Q: How does a small protein grip a site where an exposed strand offers backbone hydrogen bonds, while greasy side chains sit close to charged ones? The target is an FeS cluster biogenesis domain-containing protein from Pseudonocardiales, possibly one domain of it, and the design is a 94-residue minibinder.

Target: MIGARGLPWVGMLAITDNAAEAIKSLTANADLPEGGGLRIAATNPDQGLELSLAAQPVEQDTVLSGDGVSVFLEATAAQVLDDMVLDVQPITTAEGNEELRFAIAPQAPEGASEG

Starting binder: SSERERLEKRFRKFLSELVKELKKLNIKYQLVSLEFMREGRLYSIYNLFFKVEKNGEPVLFMLMGAIPDSEEDFEKMLKEFKKEFEKKLKKALN

The predicted pose of the binder on its target:
């Protein structure tokens, strides 16, 4: 249970339950050892992000873990993804295969979505 | 933009054709993508993962592509993506 006393989780990427399940499946299919996970890096601000699968984090990665799922954020990616949410929508291709489509969006401001 | 949507559609069709080769060869694969908005620009990244057994050991191959902003860059990206795919597929079959 997080800080419901107005202490929002600041400076971290949120991961939806659907995205966590997809990451768990992806790492299992890749035969990663326990502790492996999805790694997100930002090597060039003009190119966006890079996804990879890693058996362990790089030394300075920010590690997000829970429910048997790990996500590793390279230092620049951690800053870019601050206050964002990672979600996933499965997409069935024309050939009947499933594609994992991850998306990153801003988190809704806490208690202020009057929009 | 609608131009980006057209480029994405072509890339997805291209990926579908490559995946047909993996299916024909009974090679297990997974297609993963990430969409990310930054400074009003949408970035789309695709990773094609496939795994084959080589000398009794599983080997994971990973091929990443991104949807560029222009048709010229898109054609260049398609050439490189196909070349890398064929190279990795040949390595997997040897």
């Amino acid at each position: 249970m997080i800080g419901a006393r107005g202490l929002p989780w600041v400076g971290m990427l949120a991961i939806t339950d659907n995205a966590a399940e997809a990451i768990k499946s992806l790492t299992a299919n890749a035969d990663l050892p326990e502790g492996g996970g999805l790694r997100i890096a930002a090597t060039n601000p003009d190119q966006g992000l890079e996804l990879s699968l890693a058996a362990q984090p790089v030394e300075q990665d920010t590690v997000l873990s829970g429910d048997g799922v790990s996500v590793f954020l390279e230092a620049t990616a951690a800053q870019v993804l601050d206050d964002m949410v990672l979600d996933v929508q499965p997409i069935t291709t024309a050939e009947g295969n499933e594609e994992l489509r991850f998306a990153i969006a801003p988190q809704a401001p806490e208690g202020a979505s009057e929009g | 933009s609608s131009e980006r949507e057209r480029l994405e559609k072509r890339f997805r069709k291209f990926l579908s054709e490559l995946v047909k080769e993996l299916k024909k060869l009974n090679i297990k694969y997974q297609l993963v993508s990430l969409e990310f908005m930054r400074e009003g620009r949408l970035y789309s990244i695709y990773n094609l993962f496939f795994k084959v057994e080589k000398n009794g050991e599983p080997v994971l191959f990973m091929l990443m592509g991104a949807i560029p902003d222009s048709e010229e860059d898109f054609e260049k990206m398609l050439k490189e993506f196909k070349k890398e795919f064929e190279k990795k597929l040949k390595k997997a079959l040897n």

A: It has to satisfy that backbone and cover the hydrophobic surface without burying unpaired charges. In the starting model, the binder's first strand pairs with the target's L100 to I104 stretch, with two more strands and a helix contacting the surroundings. All structures and effects here come from computation and interface scoring, not from experiment.

Q: What does R to A at position 12 do?

A: It gives a far poorer predicted binder than the start. R12, on the binder's first helix, forms a salt bridge with target E99, although it also lies near the like charge of target R101. Alanine cannot form that bridge, which may be why the variant has no reliable placement on the target.

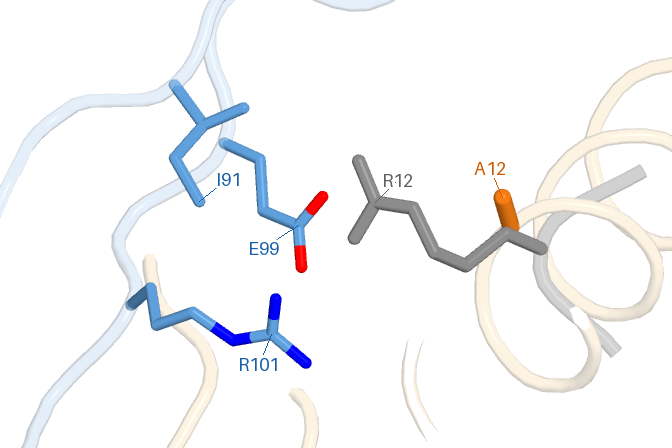
R to A at position 12, with the old side chain gray, the new one orange, and target I91, E99 and R101 blue. Each close-up shows one of several predicted models, with close polar atoms joined by dashes; a bond that most other predictions lack is treated as absent in the text.

Q: And S to D at position 33?

A: That is computed to be strongly unfavorable. Binder S33, in the first strand, makes backbone hydrogen bonds with target L100 and F102. With aspartate, the docking is uncertain. A negative charge near target E99 could be responsible, as could aspartate's low preference for strands.

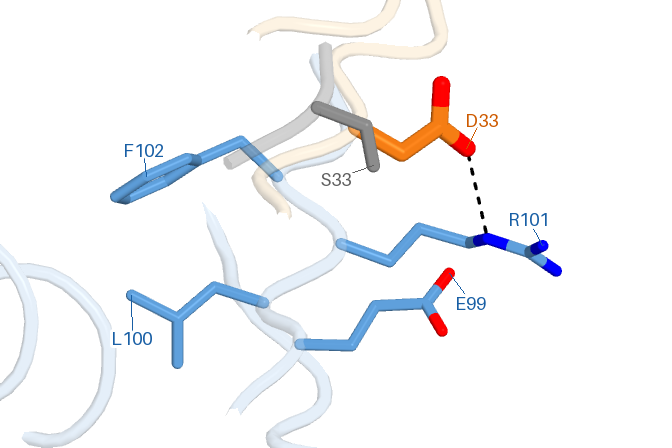
S to D at position 33, beside target E99, L100, R101 and F102.

Q: What about K to S at position 23?

A: The variant is far inferior by the score. K23, on the binder's first helix, only brushes target E95 and N97, yet serine leaves no dependable model of the complex. Such light contacts do not explain so large a loss.

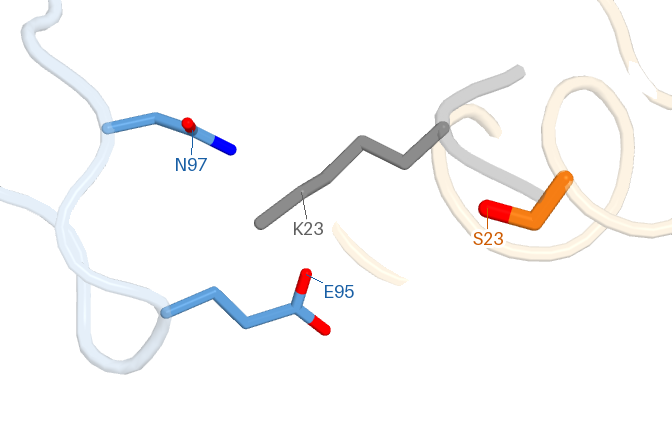
K to S at position 23, near target E95 and N97.

Q: How does R to L at position 12 fare?

A: It is expected to be a much weaker binder. Leucine offers more bulk than alanine, but the binding mode is again unresolved. Neither can pair with target E99, which suggests that arginine's charge and reach matter here.

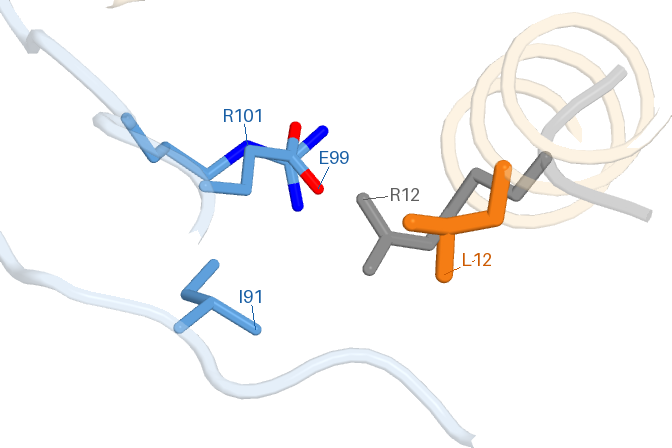
R to L at position 12, with target I91, E99 and R101.

Q: And K to L at position 23?

A: This is a far poorer predicted binder, with no settled position on the target. Both a small polar residue and a hydrophobic one have now fallen short. Lysine might supply a longer-range attraction to target E95, though its glancing contacts cannot establish that.

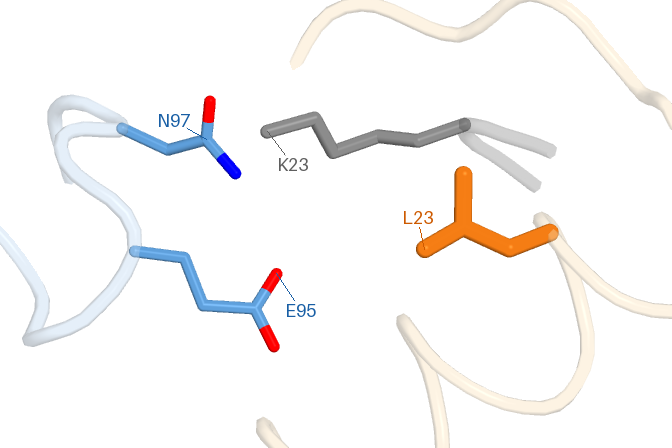
K to L at position 23, near target E95 and N97.

Q: What happens with Y to W at position 29?

A: The mutation is computed to be highly unfavorable. Y29, in the binder's first strand, rests against target N97 and hydrogen-bonds to it. Tryptophan lacks the hydroxyl and has a larger ring system, either of which might spoil the fit. Its own contacts cannot be assigned reliably.

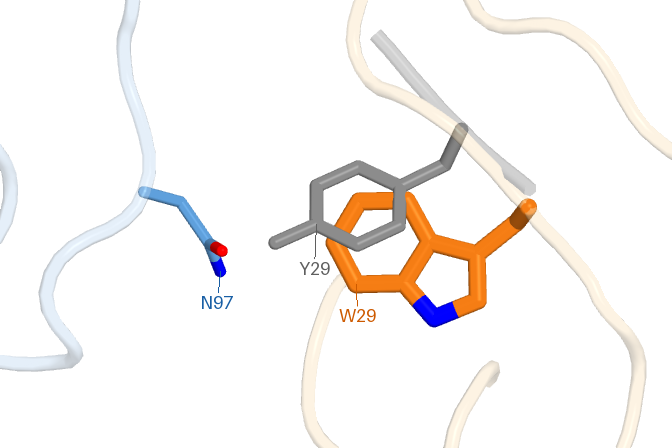
Y to W at position 29, next to target N97.

Q: What about F to L at position 36?

A: That variant is inferior by the score. Binder F36, farther along the first strand, sits against a hydrophobic cluster of target L49, V80, L81 and I104. Leucine is also greasy but probably covers less of this patch, and the prediction finds no firm arrangement for it.

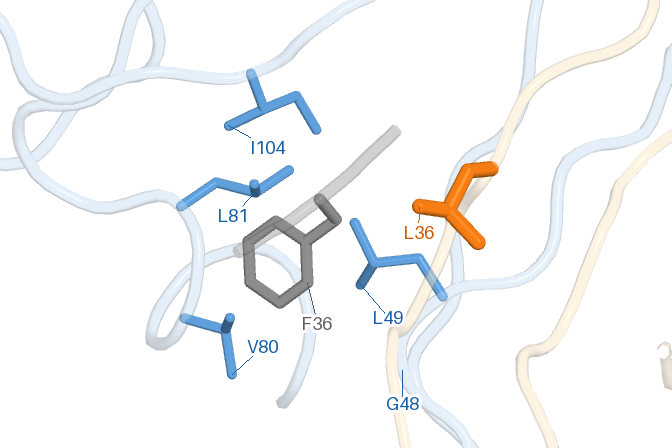
F to L at position 36, among target L49, V80, L81 and I104.

Q: And V to L at position 32?

A: A much weaker binder is expected. V32, in the binder's first strand, nestles against target L26, L100 and F102. The leucine variant cannot be placed with confidence. Its longer side chain may crowd that space, and it gives up the beta branching that suits valine to strands.

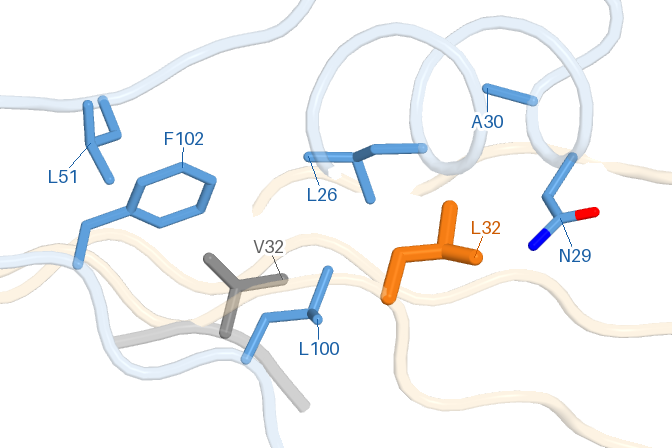
V to L at position 32, with target L26, L100 and F102.

Q: What does F to I at position 36 give?

A: A far poorer predicted binder, with no trustworthy bound structure. Isoleucine favors strands, but like leucine it lacks the broad ring that spans target L49, V80, L81 and I104. Hydrophobicity alone seems insufficient at this position.

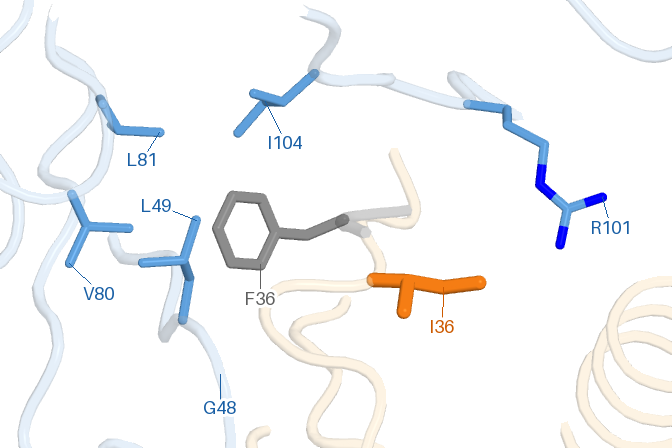
F to I at position 36, among target L49, V80, L81 and I104.

Q: How about L to V at position 34?

A: By the score, it is greatly inferior. Binder L34 lies in the middle of the pairing strand, touching target L49, L51, F102, A103 and I104. Valine is shorter and may leave that hydrophobic hollow underfilled, although the model is too uncertain to show it.

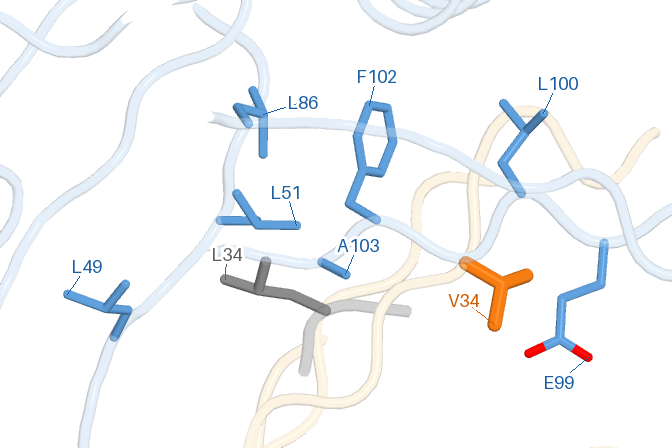
L to V at position 34, with target L49, L51, F102 and A103.

Q: And F to I at position 49?

A: It is computed to be unfavorable. F49, on the binder's second strand, leans on target L53. No clear docking emerges with isoleucine, which perhaps cannot reach as far across that leucine as the ring does.

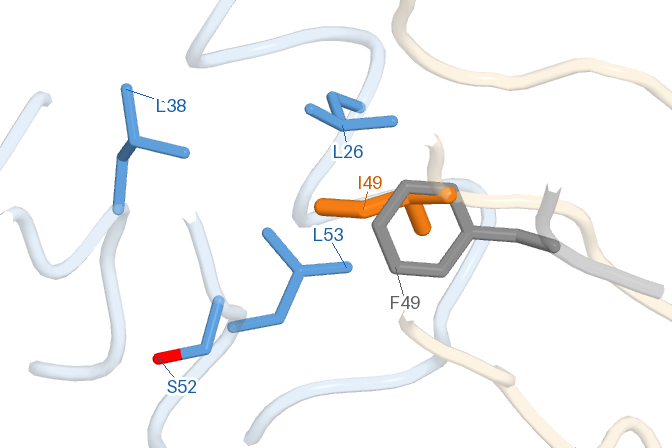
F to I at position 49, near target S52 and L53.

Q: What comes of V to L at position 19?

A: The variant is expected to be a weaker binder, so the starting sequence remains the best design so far. V19, on the binder's first helix, just grazes target N97, and leucine leaves the complex poorly defined. That faint contact offers no real explanation.

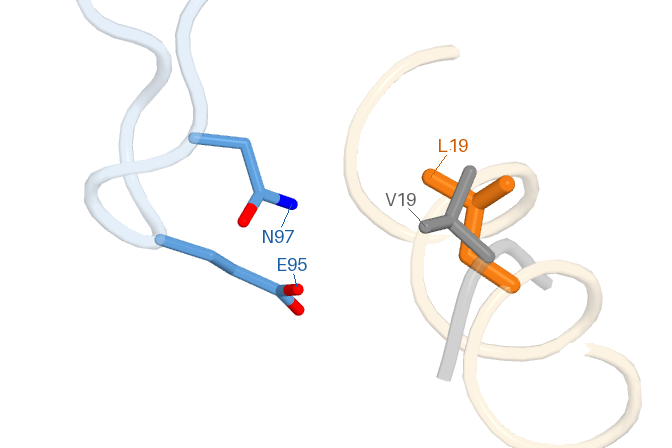
V to L at position 19, near target E95 and N97.

Q: What about Y to F at position 43?

A: This is a far better predicted binder, and it becomes the best design so far. Y43, on the binder's second strand, hydrogen-bonds to the backbone of target D46 and lies against Q47 and G48. Phenylalanine gives up that bond but stays against Q47.

Elsewhere, binder S16 and K23 gain hydrogen bonds to target N97, and binder Q30 meets target N29. Binder Y29 and V32 lose their packing against target N97 and L100, respectively. Removing the hydroxyl may let the whole binder settle differently, so a modelled hydrogen bond is not always worth keeping.

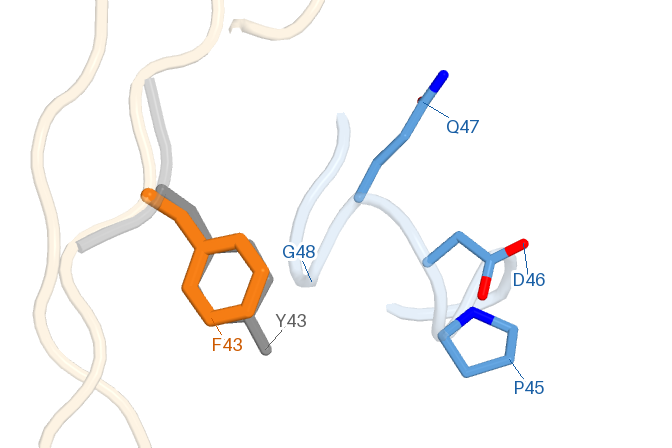
Y to F at position 43, beside target P45, D46, Q47 and G48.

Q: With F43 carried forward, what does Q to N at position 30 do?

A: It is far inferior by the score to the best design so far. Q30, in the binder's first strand, touches L26 and N29 on a target helix. Asparagine keeps the amide but is one methylene shorter, so it may not reach them. Its placement is unresolved.

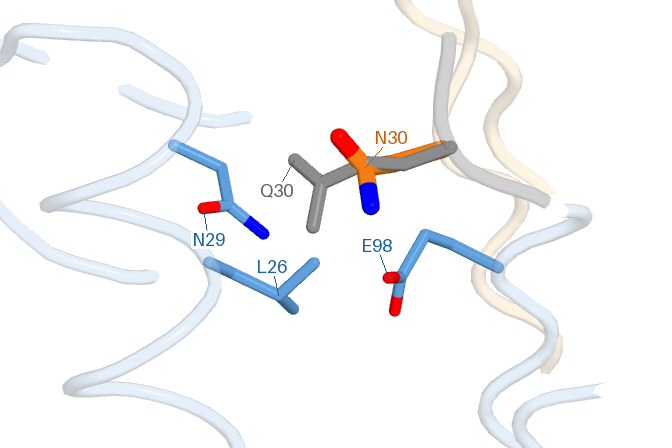
Q to N at position 30, with target L26, N29 and E98.

Q: And L to F at position 34?

A: The mutation is computed to be very unfavorable. Leucine's fit among target L49, L51, F102, A103 and I104 gives way to an uncertain complex. Since both the smaller valine and the larger phenylalanine lose ground, the hollow appears selective for size or shape.

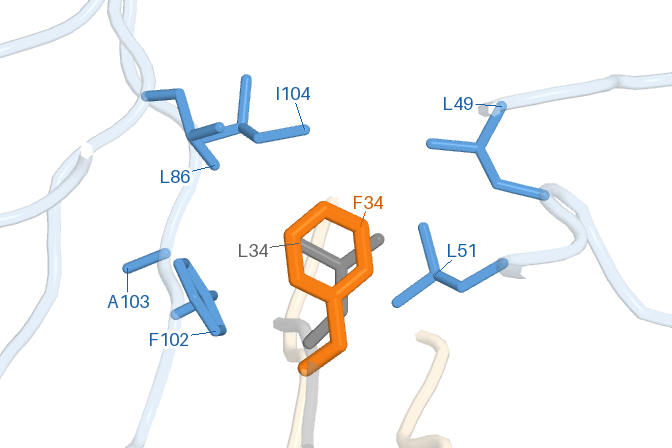
L to F at position 34, among target L49, L51, F102 and I104.

Q: How does S to E at position 16 turn out?

A: It is expected to be a much weaker binder. S16, on the binder's first helix, touches target E95 and hydrogen-bonds to N97, whereas glutamate keeps no consistent contact with the target. Binder P58 picks up target D31, while binder Q30 loses target N29. Repulsion from E95 and the lost hydrogen bond are plausible causes.

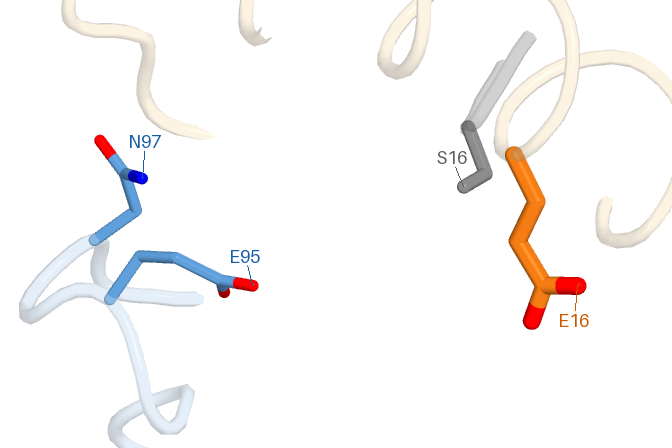
S to E at position 16, near target E95 and N97.

Q: What about L to I at position 34?

A: That makes a far poorer predicted binder, with no convincing bound arrangement. Isoleucine matches leucine in size but branches closer to the backbone. The space between target L49, L51 and F102 therefore seems to call for leucine's particular shape.

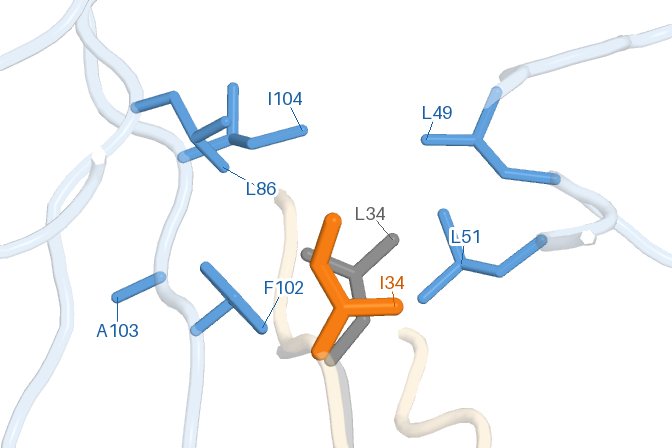
L to I at position 34, among target L49, L51, F102 and I104.

Q: And F to L at position 36, now that the binder has F43?

A: It is greatly inferior by the score. In this design, binder F36 contacts target G48, L49 and I104, and leucine again leaves the docking in doubt. The ring is preferred in both backgrounds, probably for the surface it covers.

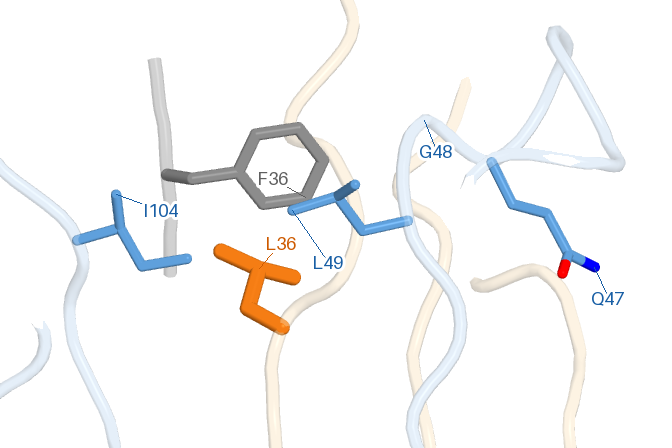
F to L at position 36, with target Q47, G48, L49 and I104.

Q: What does L to T at position 31 do?

A: It is computed to be strongly favorable, and it joins F43 in the best design so far. L31, in the binder's first strand, touches target N97 and E99 and shares a backbone hydrogen bond with L100. Threonine keeps that bond and the E99 contact but no longer touches N97.

Elsewhere, binder E35 gains a salt bridge with target R101, and binder N47 and P58 come against target L51 and D31, respectively. Binder Q30 loses target N29. A small, polar, strand-favoring residue may suit these polar neighbors better than leucine and help the paired strands settle.

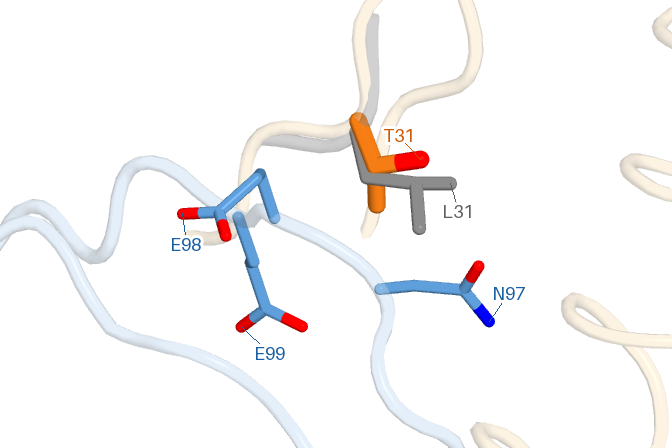
L to T at position 31, beside target N97, E98 and E99.

Q: Which design is best overall?

A: The one with Y to F at position 43 and L to T at position 31. It is a far better predicted binder than the start, and its interface is modelled with confidence.

Final binder: SSERERLEKRFRKFLSELVKELKKLNIKYQTVSLEFMREGRLFSIYNLFFKVEKNGEPVLFMLMGAIPDSEEDFEKMLKEFKKEFEKKLKKALN

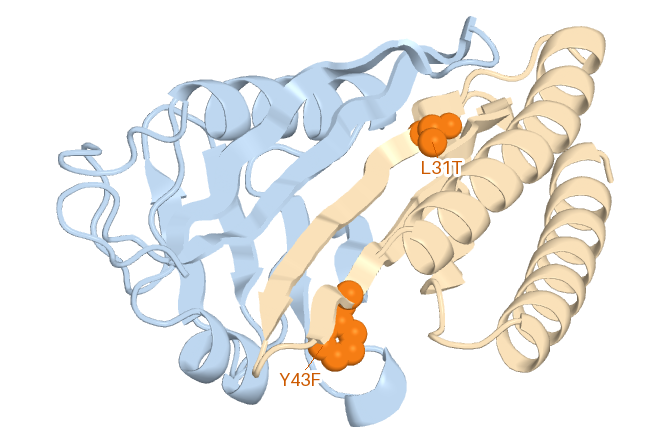
The final complex, with the target pale blue, the binder pale orange, and the changed side chains at positions 31 and 43 as orange spheres.

Q: So what does this target want from a binder?

A: The predictions favor a strand whose positions 31, 33 and 35 pair with the backbone of target L100, F102 and I104. Alternating with these come closely fitted hydrophobic side chains: valine at 32 against target L26 and F102, leucine at 34 by target L49 and L51, and phenylalanine at 36 reaching target V80 and L81. On the binder's second strand, they favor phenylalanine at both 43 and 49, against target Q47 and L53.

Around that core, they favor polar binder residues: threonine at 31, serine at 16 and 33, and glutamine at 30. Binder R12, E35 and K51 supply salt bridges to target E99, R101 and D31, though only R12 is tested by mutation.

They argue against acidic residues at binder positions 16 and 33, removing the positive charge at 12 or 23, and enlarging 19 or 29. They also disfavor reshaping the hydrophobic core, where even a swap between leucine and isoleucine carries a large predicted cost.